A tryptophan, set in a helix among other aromatic residues, marked the binding site on this target, an HK97 gp10 family phage protein from Hyphomicrobiales. The starting design was a 67-residue minibinder. Every structure and outcome described here was computed, and none was measured.

Target sequence: MARSDNAEFRRRLARLPKAIRDQVSAAIAKDADEWVRLSRAIAPKDPEDGTPLHDSIRHHETDTGGQVVRAGGEATTKPSAGGPFDYAVGQEFGTVNSPAQPFFWPAYRLLKKKFLSRRRSALNKAVKDFNNGR

Starting binder sequence: DFEKKFEEFSEKMDKKMEENYEEQKEEQKKNGKGALSEQKPSPLYIDENGNLKFVADPSPLFDYLKQ

The binder's first helix ran across that tryptophan, the target's Trp105, from Val127 at one end to Phe93 at the other. Its second strand paired with the target strand running from Gln67 to Ala71, and a short second helix lay near the target's Ile20, Arg21 and Val24. Each mutant was made from the best design so far and compared with it.

The mutation E7K left predicted binding essentially unchanged. In the binder's first helix, Glu7 had formed a salt bridge with the target's Arg120, whereas lysine found no lasting partner. The ion pair seemed to contribute little, as is common where water competes for both charges. The starting design was kept.

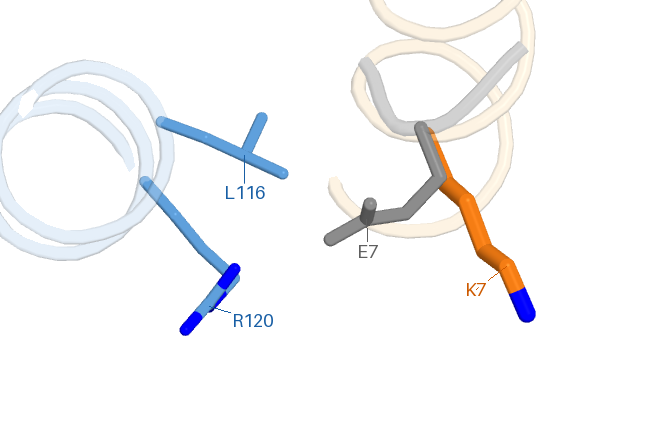
E7K near the target's Leu116 and Arg120, with the old side chain gray, the new one orange and target residues blue. The close-ups each come from a single predicted structure, whose polar contacts are dashed; some don't hold up in repeat predictions, and the text doesn't count them.

The double mutant N51Q/L65D was predicted to bind worse and was dropped. Asn51, in the binder's second strand, had hydrogen-bonded to the target's Arg70 and the backbone of Gly73, while Leu65, in the second helix, had grazed the target's Leu123. The mutant could not be placed reliably on the target, so contacts could not explain the loss. A longer amide or a charge beside a hydrophobic surface might have been responsible.

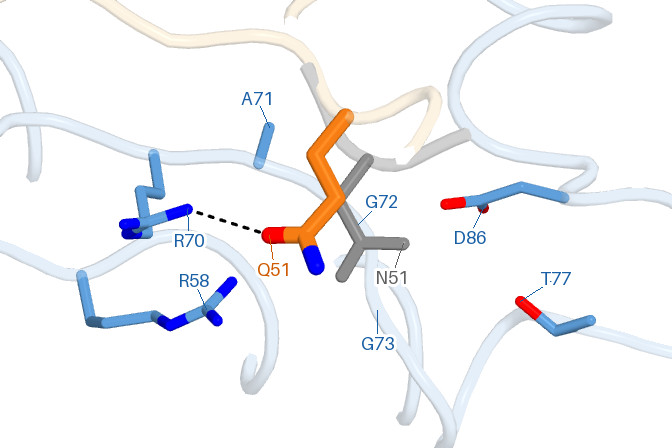
N51Q beside the target's Arg70, Ala71, Gly72 and Gly73.

With Q28F/K53S, predicted binding improved, and this became the best design so far. In the first helix, Phe28 kept the glutamine's contacts with the target's Val89 and Phe93 and added Gly90, whose lack of a side chain leaves room for a ring. In the second strand, Ser53 replaced a lysine lying close to the target's like-charged Arg70 and hydrogen-bonded to that arginine, which also gained a salt bridge with the binder's Asp47. Better packing and relief of repulsion were both plausible causes.

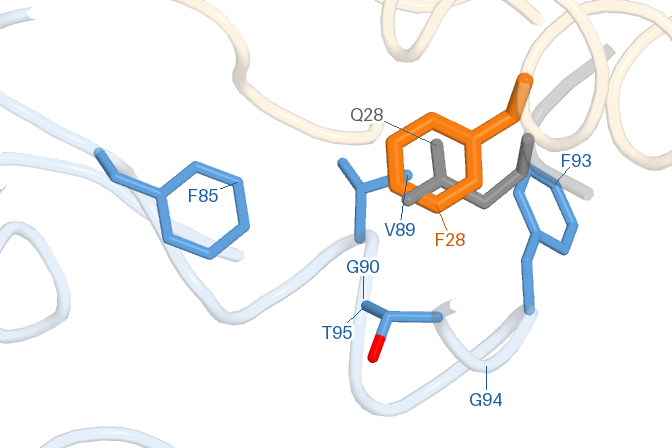
Q28F among the target's Phe85, Val89, Gly90 and Phe93.

F2I/F62L was predicted to bind more tightly and was carried forward. At the start of the first helix, Ile2 retained the target's Leu123 and Val127 but gave up Ile20. In the second helix, Phe62 had by now been touching only the target's Pro17, whereas Leu62 also reached Ile20 and Arg21. The smaller side chain apparently settled better against this helix, although the two mutations were not separated here.

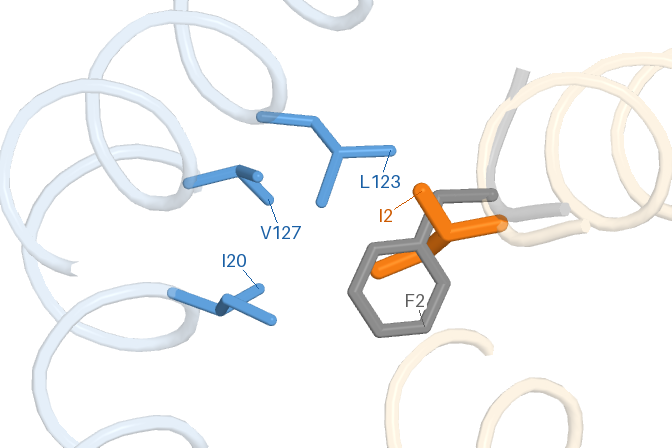
F2I beside the target's Ile20, Leu123 and Val127.

The mutant L44Y/L62F ranked lower and was discarded. Tyr44, in the binder's first strand, added the target's Phe93 to the leucine's contacts with Phe104 and Trp105, but the binder's Tyr21 lost its hydrogen bond and packing with the target's Glu92. Phenylalanine at binder position 62 again touched only Pro17. Crowding by either ring could have accounted for the result.

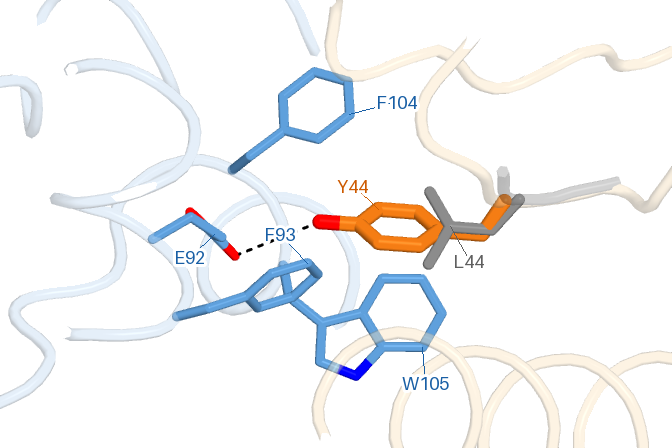
L44Y near the target's Glu92, Phe93, Phe104 and Trp105.

S59K made no appreciable difference to predicted binding and was not adopted. Ser59, in the second helix, had hydrogen-bonded to the target's Arg21, and lysine made no persistent contact. Like the salt bridge at binder position 7, this polar interaction appeared dispensable.

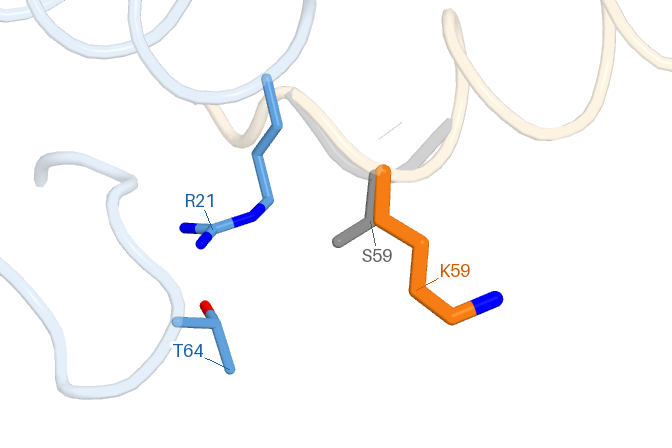
S59K near the target's Arg21 and Thr64.

Predicted binding was weaker for Y21L/L44W, which was set aside. In the first helix, Leu21 still touched the target's Phe93 and Trp105 but had no hydroxyl to offer Glu92. Trp44 exchanged the target's Phe104 for Phe93, and the binder's Asp14 and Glu18 lost their hydrogen bonds to Tyr108 and Trp105, respectively. Moving aromatic bulk from helix to strand may have disturbed the fit of the helix.

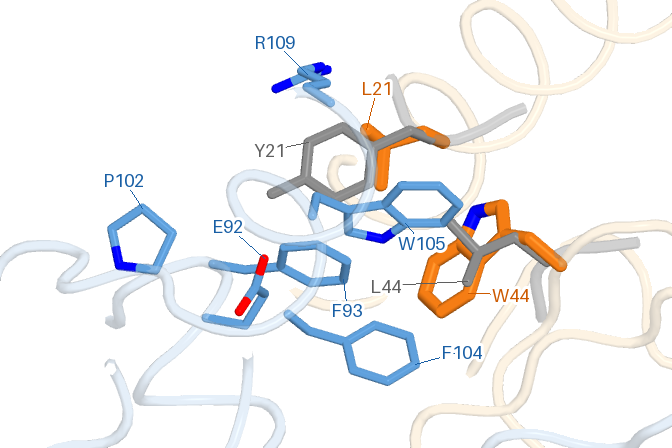
Y21L/L44W among the target's Glu92, Phe93, Phe104 and Trp105.

The single mutant M17A ranked higher and became the best design so far. Met17, in the middle of the first helix, had rested against the target's Trp105 and Tyr108. Alanine touched only Trp105, while the binder's Asp14 gained packing against the target's Lys112. Alanine favors helices and has no flexible side chain to immobilize, and it may have let the helix seat more comfortably. Less contact at one position could evidently accompany a better design.

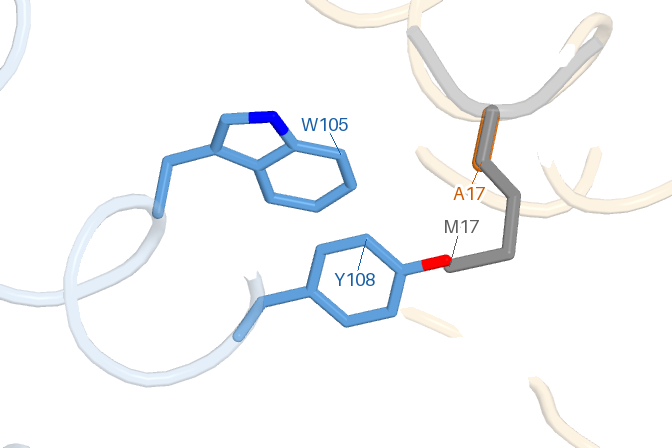
M17A opposite the target's Trp105 and Tyr108.

D14M/P58F was predicted to bind far more weakly and was rejected. Methionine lay against the target's Lys112 and Leu116 but could replace neither the aspartate's salt bridge to Lys112 nor its hydrogen bond to Tyr108. In the second helix, Phe58 abandoned the proline's contacts with the target's Arg21, Val24 and Gly65 for Ile28. The binder's Ile2 and Phe6 also lost partners, suggesting a broad shift in pose that either mutation might have caused.

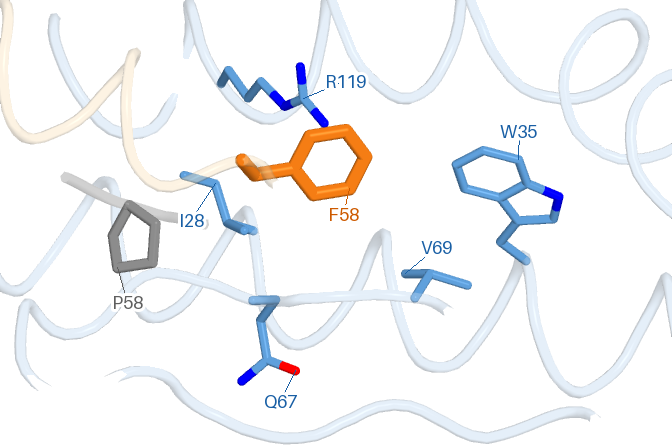
P58F, with the old binder laid onto the new pose, near the target's Ile28, Trp35, Gln67, Val69 and Arg119.

F28Y/P58Y showed a large reduction in predicted binding and was not kept. Tyr28 preserved the phenylalanine's packing and added a hydrogen bond to the backbone of the target's Gly90. Tyr58 kept the target's Val24 but traded Arg21 and Gly65 for Ile28 and Arg119, and the neighboring binder residue Asp57 lost hydrogen bonds to the target's Thr62 and Gly66. Both mutants with an aromatic residue at position 58 had fared badly, pointing to a need for compact, rigid proline, though neither isolated that change.

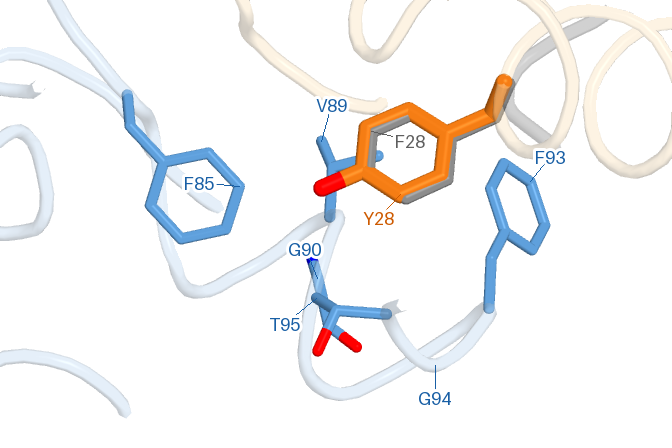
F28Y among the target's Phe85, Val89, Gly90 and Phe93.

A17V/G32Q ranked about level with the best design so far, which was retained. Val17 regained contact with the target's Tyr108, while the binder's Asp14 lost its hydrogen bond to that tyrosine. Gln32, in a binder loop, merely brushed the target's Val96. A modest increase in size at position 17 seemed tolerable in this pairing, but brought no evident benefit.

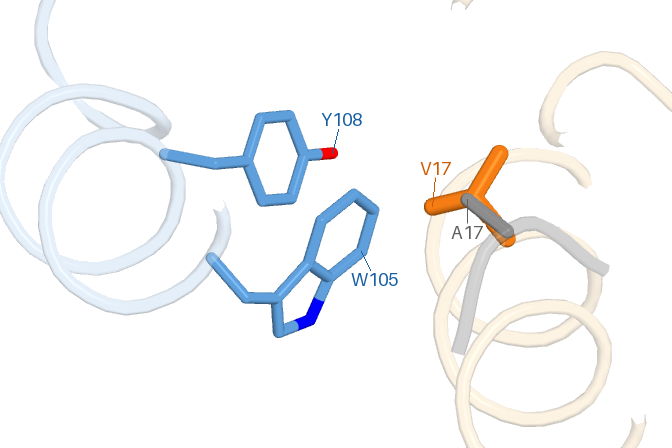
A17V opposite the target's Trp105 and Tyr108.

For L44K/F54M, predicted binding was reduced, and the mutant was dropped. Lys44 lost the leucine's packing against the target's Trp105. In the second strand, Met54 kept the backbone pairing with the target's Val69 and the contacts with Trp35 and Trp105, but no longer reached Phe104. Both mutations thinned the hydrophobic cover over the aromatic cluster, a likely reason for the decline.

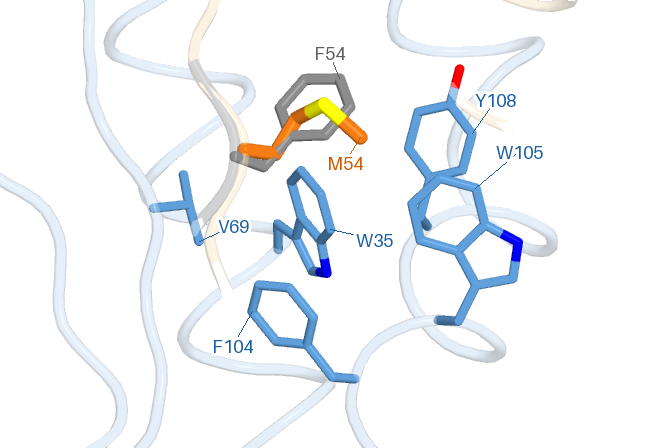
F54M among the target's Trp35, Val69, Phe104 and Trp105.

The mutant N51K was predicted to bind about equally well and was not taken forward. Lysine gave up the hydrogen bond to the backbone of the target's Gly73 and lay against Gly72 and the like-charged Arg70. This tolerance cast some suspicion on L65D in the earlier N51Q/L65D mutant, although glutamine itself was never tested alone.

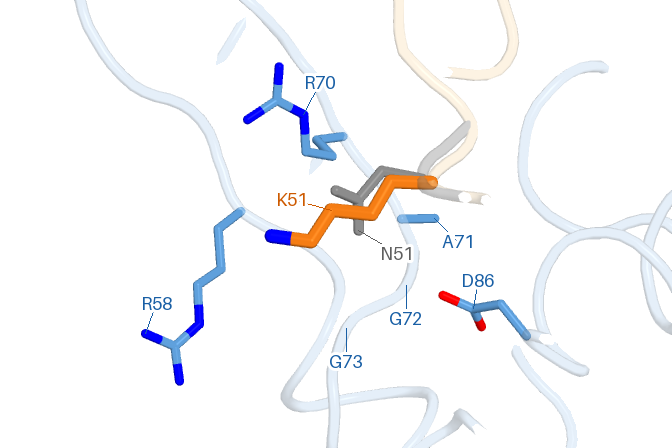
N51K beside the target's Arg70, Gly72 and Gly73.

A17I/L62K ranked far lower and was rejected. Ile17 touched the target's Trp105 and Tyr108, but the binder's Glu18 lost its hydrogen bond to Trp105, and its Phe54 lost contact with the same ring. Lys62 left the target's hydrophobic Ile20 and placed a positive charge beside Lys18 and Arg21. Crowding at the tryptophan, electrostatic repulsion or both could have been at work.

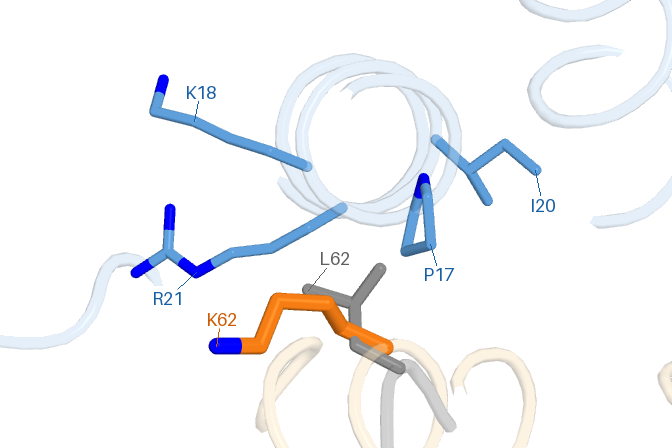
L62K near the target's Pro17, Lys18, Ile20 and Arg21.

Predicted binding hardly changed with E3L/L61A, and neither mutation was kept. In the first helix, Leu3 packed against the target's Arg120, Leu123 and Asn124, where glutamate had only skimmed Asn124. In the second, Ala61 lost the leucine's contact with the target's Val24. A gain and a loss may have cancelled, or both may have been minor.

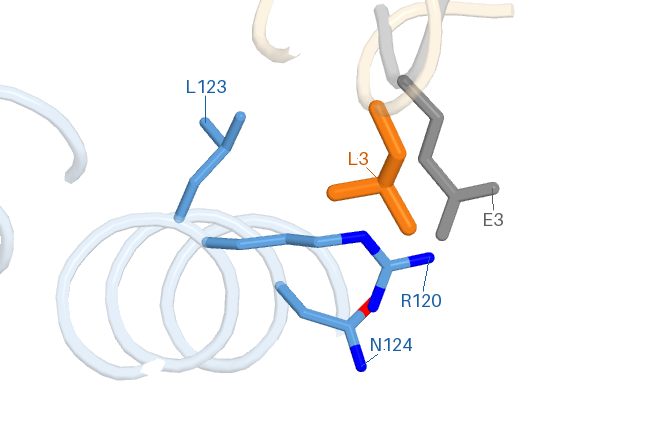
E3L beside the target's Arg120, Leu123 and Asn124.

G34P likewise ranked about the same and was left out. Neither residue at this binder loop position contacted the target steadily. A hydrogen bond appeared elsewhere, between the binder's Tyr45 and the target's Arg70, but neither it nor the stiffer loop gave any apparent advantage.

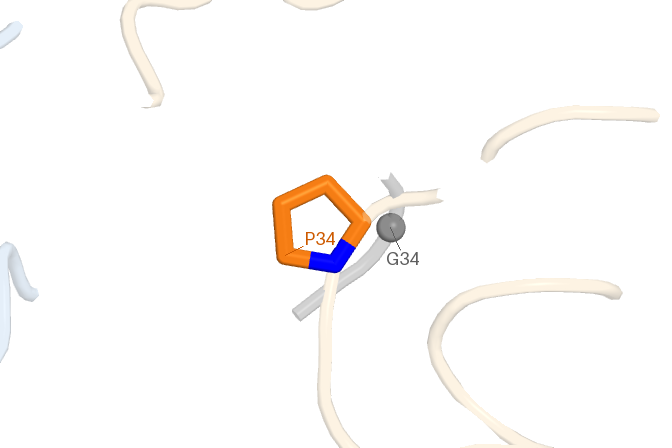
G34P, with no target residue close enough to be drawn.

On its own, L62F was predicted to bind worse, so leucine stayed. The ring touched the target's Pro17 but lost Ile20 and Arg21, and the binder's Ile2 lost contact with the target's Val127. This isolated comparison supported a contribution from leucine to the gain with F2I/F62L. It also showed that L44Y need not have caused the decline with L44Y/L62F.

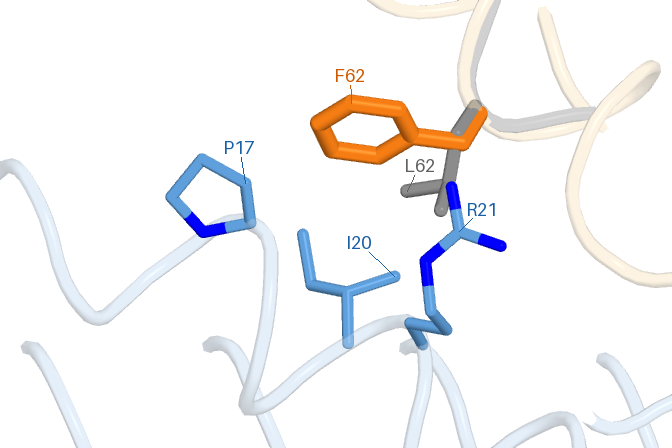
L62F beside the target's Pro17, Ile20 and Arg21.

E3V/L52F gave weaker predicted binding and was discarded. Val3, like glutamate, made only glancing contact with the target's Asn124. In the second strand, Phe52 kept its backbone pairing with the target's Ala71 and extended its packing from Glu92 and Phe104 to Ala71, Val89 and Phe93. These contacts did not explain the loss, though a crowded ring or valine's poor helix propensity might.

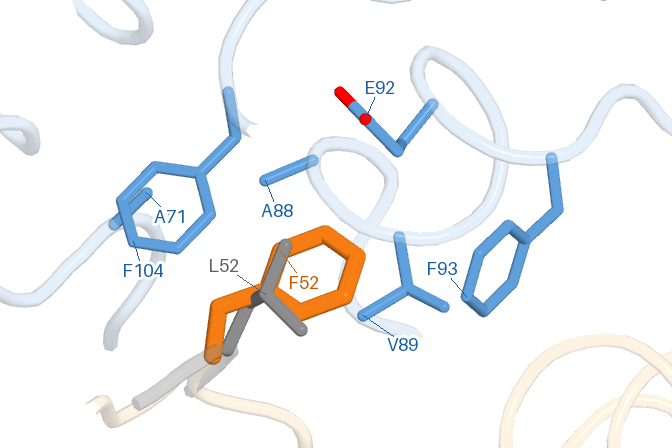
L52F among the target's Ala71, Val89, Glu92, Phe93 and Phe104.

The best design overall was therefore the one obtained with M17A, carrying F2I/M17A/Q28F/K53S/F62L. It was predicted to bind far better than the starting design, and its interface was modelled with confidence.

Final binder sequence: DIEKKFEEFSEKMDKKAEENYEEQKEEFKKNGKGALSEQKPSPLYIDENGNLSFVADPSPLLDYLKQ

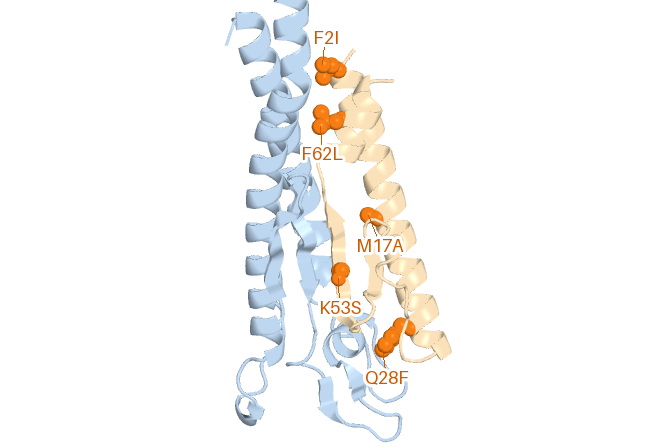
The whole final complex, with the target pale blue, the binder pale orange and the side chains that differ from the start shown as orange spheres.

The predictions favored a binder that covered the target's aromatic cluster without crowding it. Around Trp105 and its neighbors, this meant a small residue at binder position 17, with Tyr21, Leu44, Leu52 and Phe54 supplying the packing. Phe28 suited the target's patch around Gly90, and Ile2 and Phe6 covered Leu123. The target's helix bearing Ile20 and Arg21 was best matched by Pro58 and Leu62. Of these choices, only Ala17 and Leu62 were supported by single mutants.

The favored design also kept the backbone pairing through binder positions 52, 54 and 56, and met the target's basic residues with acidic or neutral partners: Asp14 and Glu18 for Lys112 and Arg109, and Asp47 and Ser53 for Arg70. Binder positions 7, 34, 51 and 59 tolerated the single mutations tried. The predictions argued against phenylalanine at 62 and, less directly, against aromatic residues at 44, 52 or 58, lysine at 44 or 62, and aspartate at 65.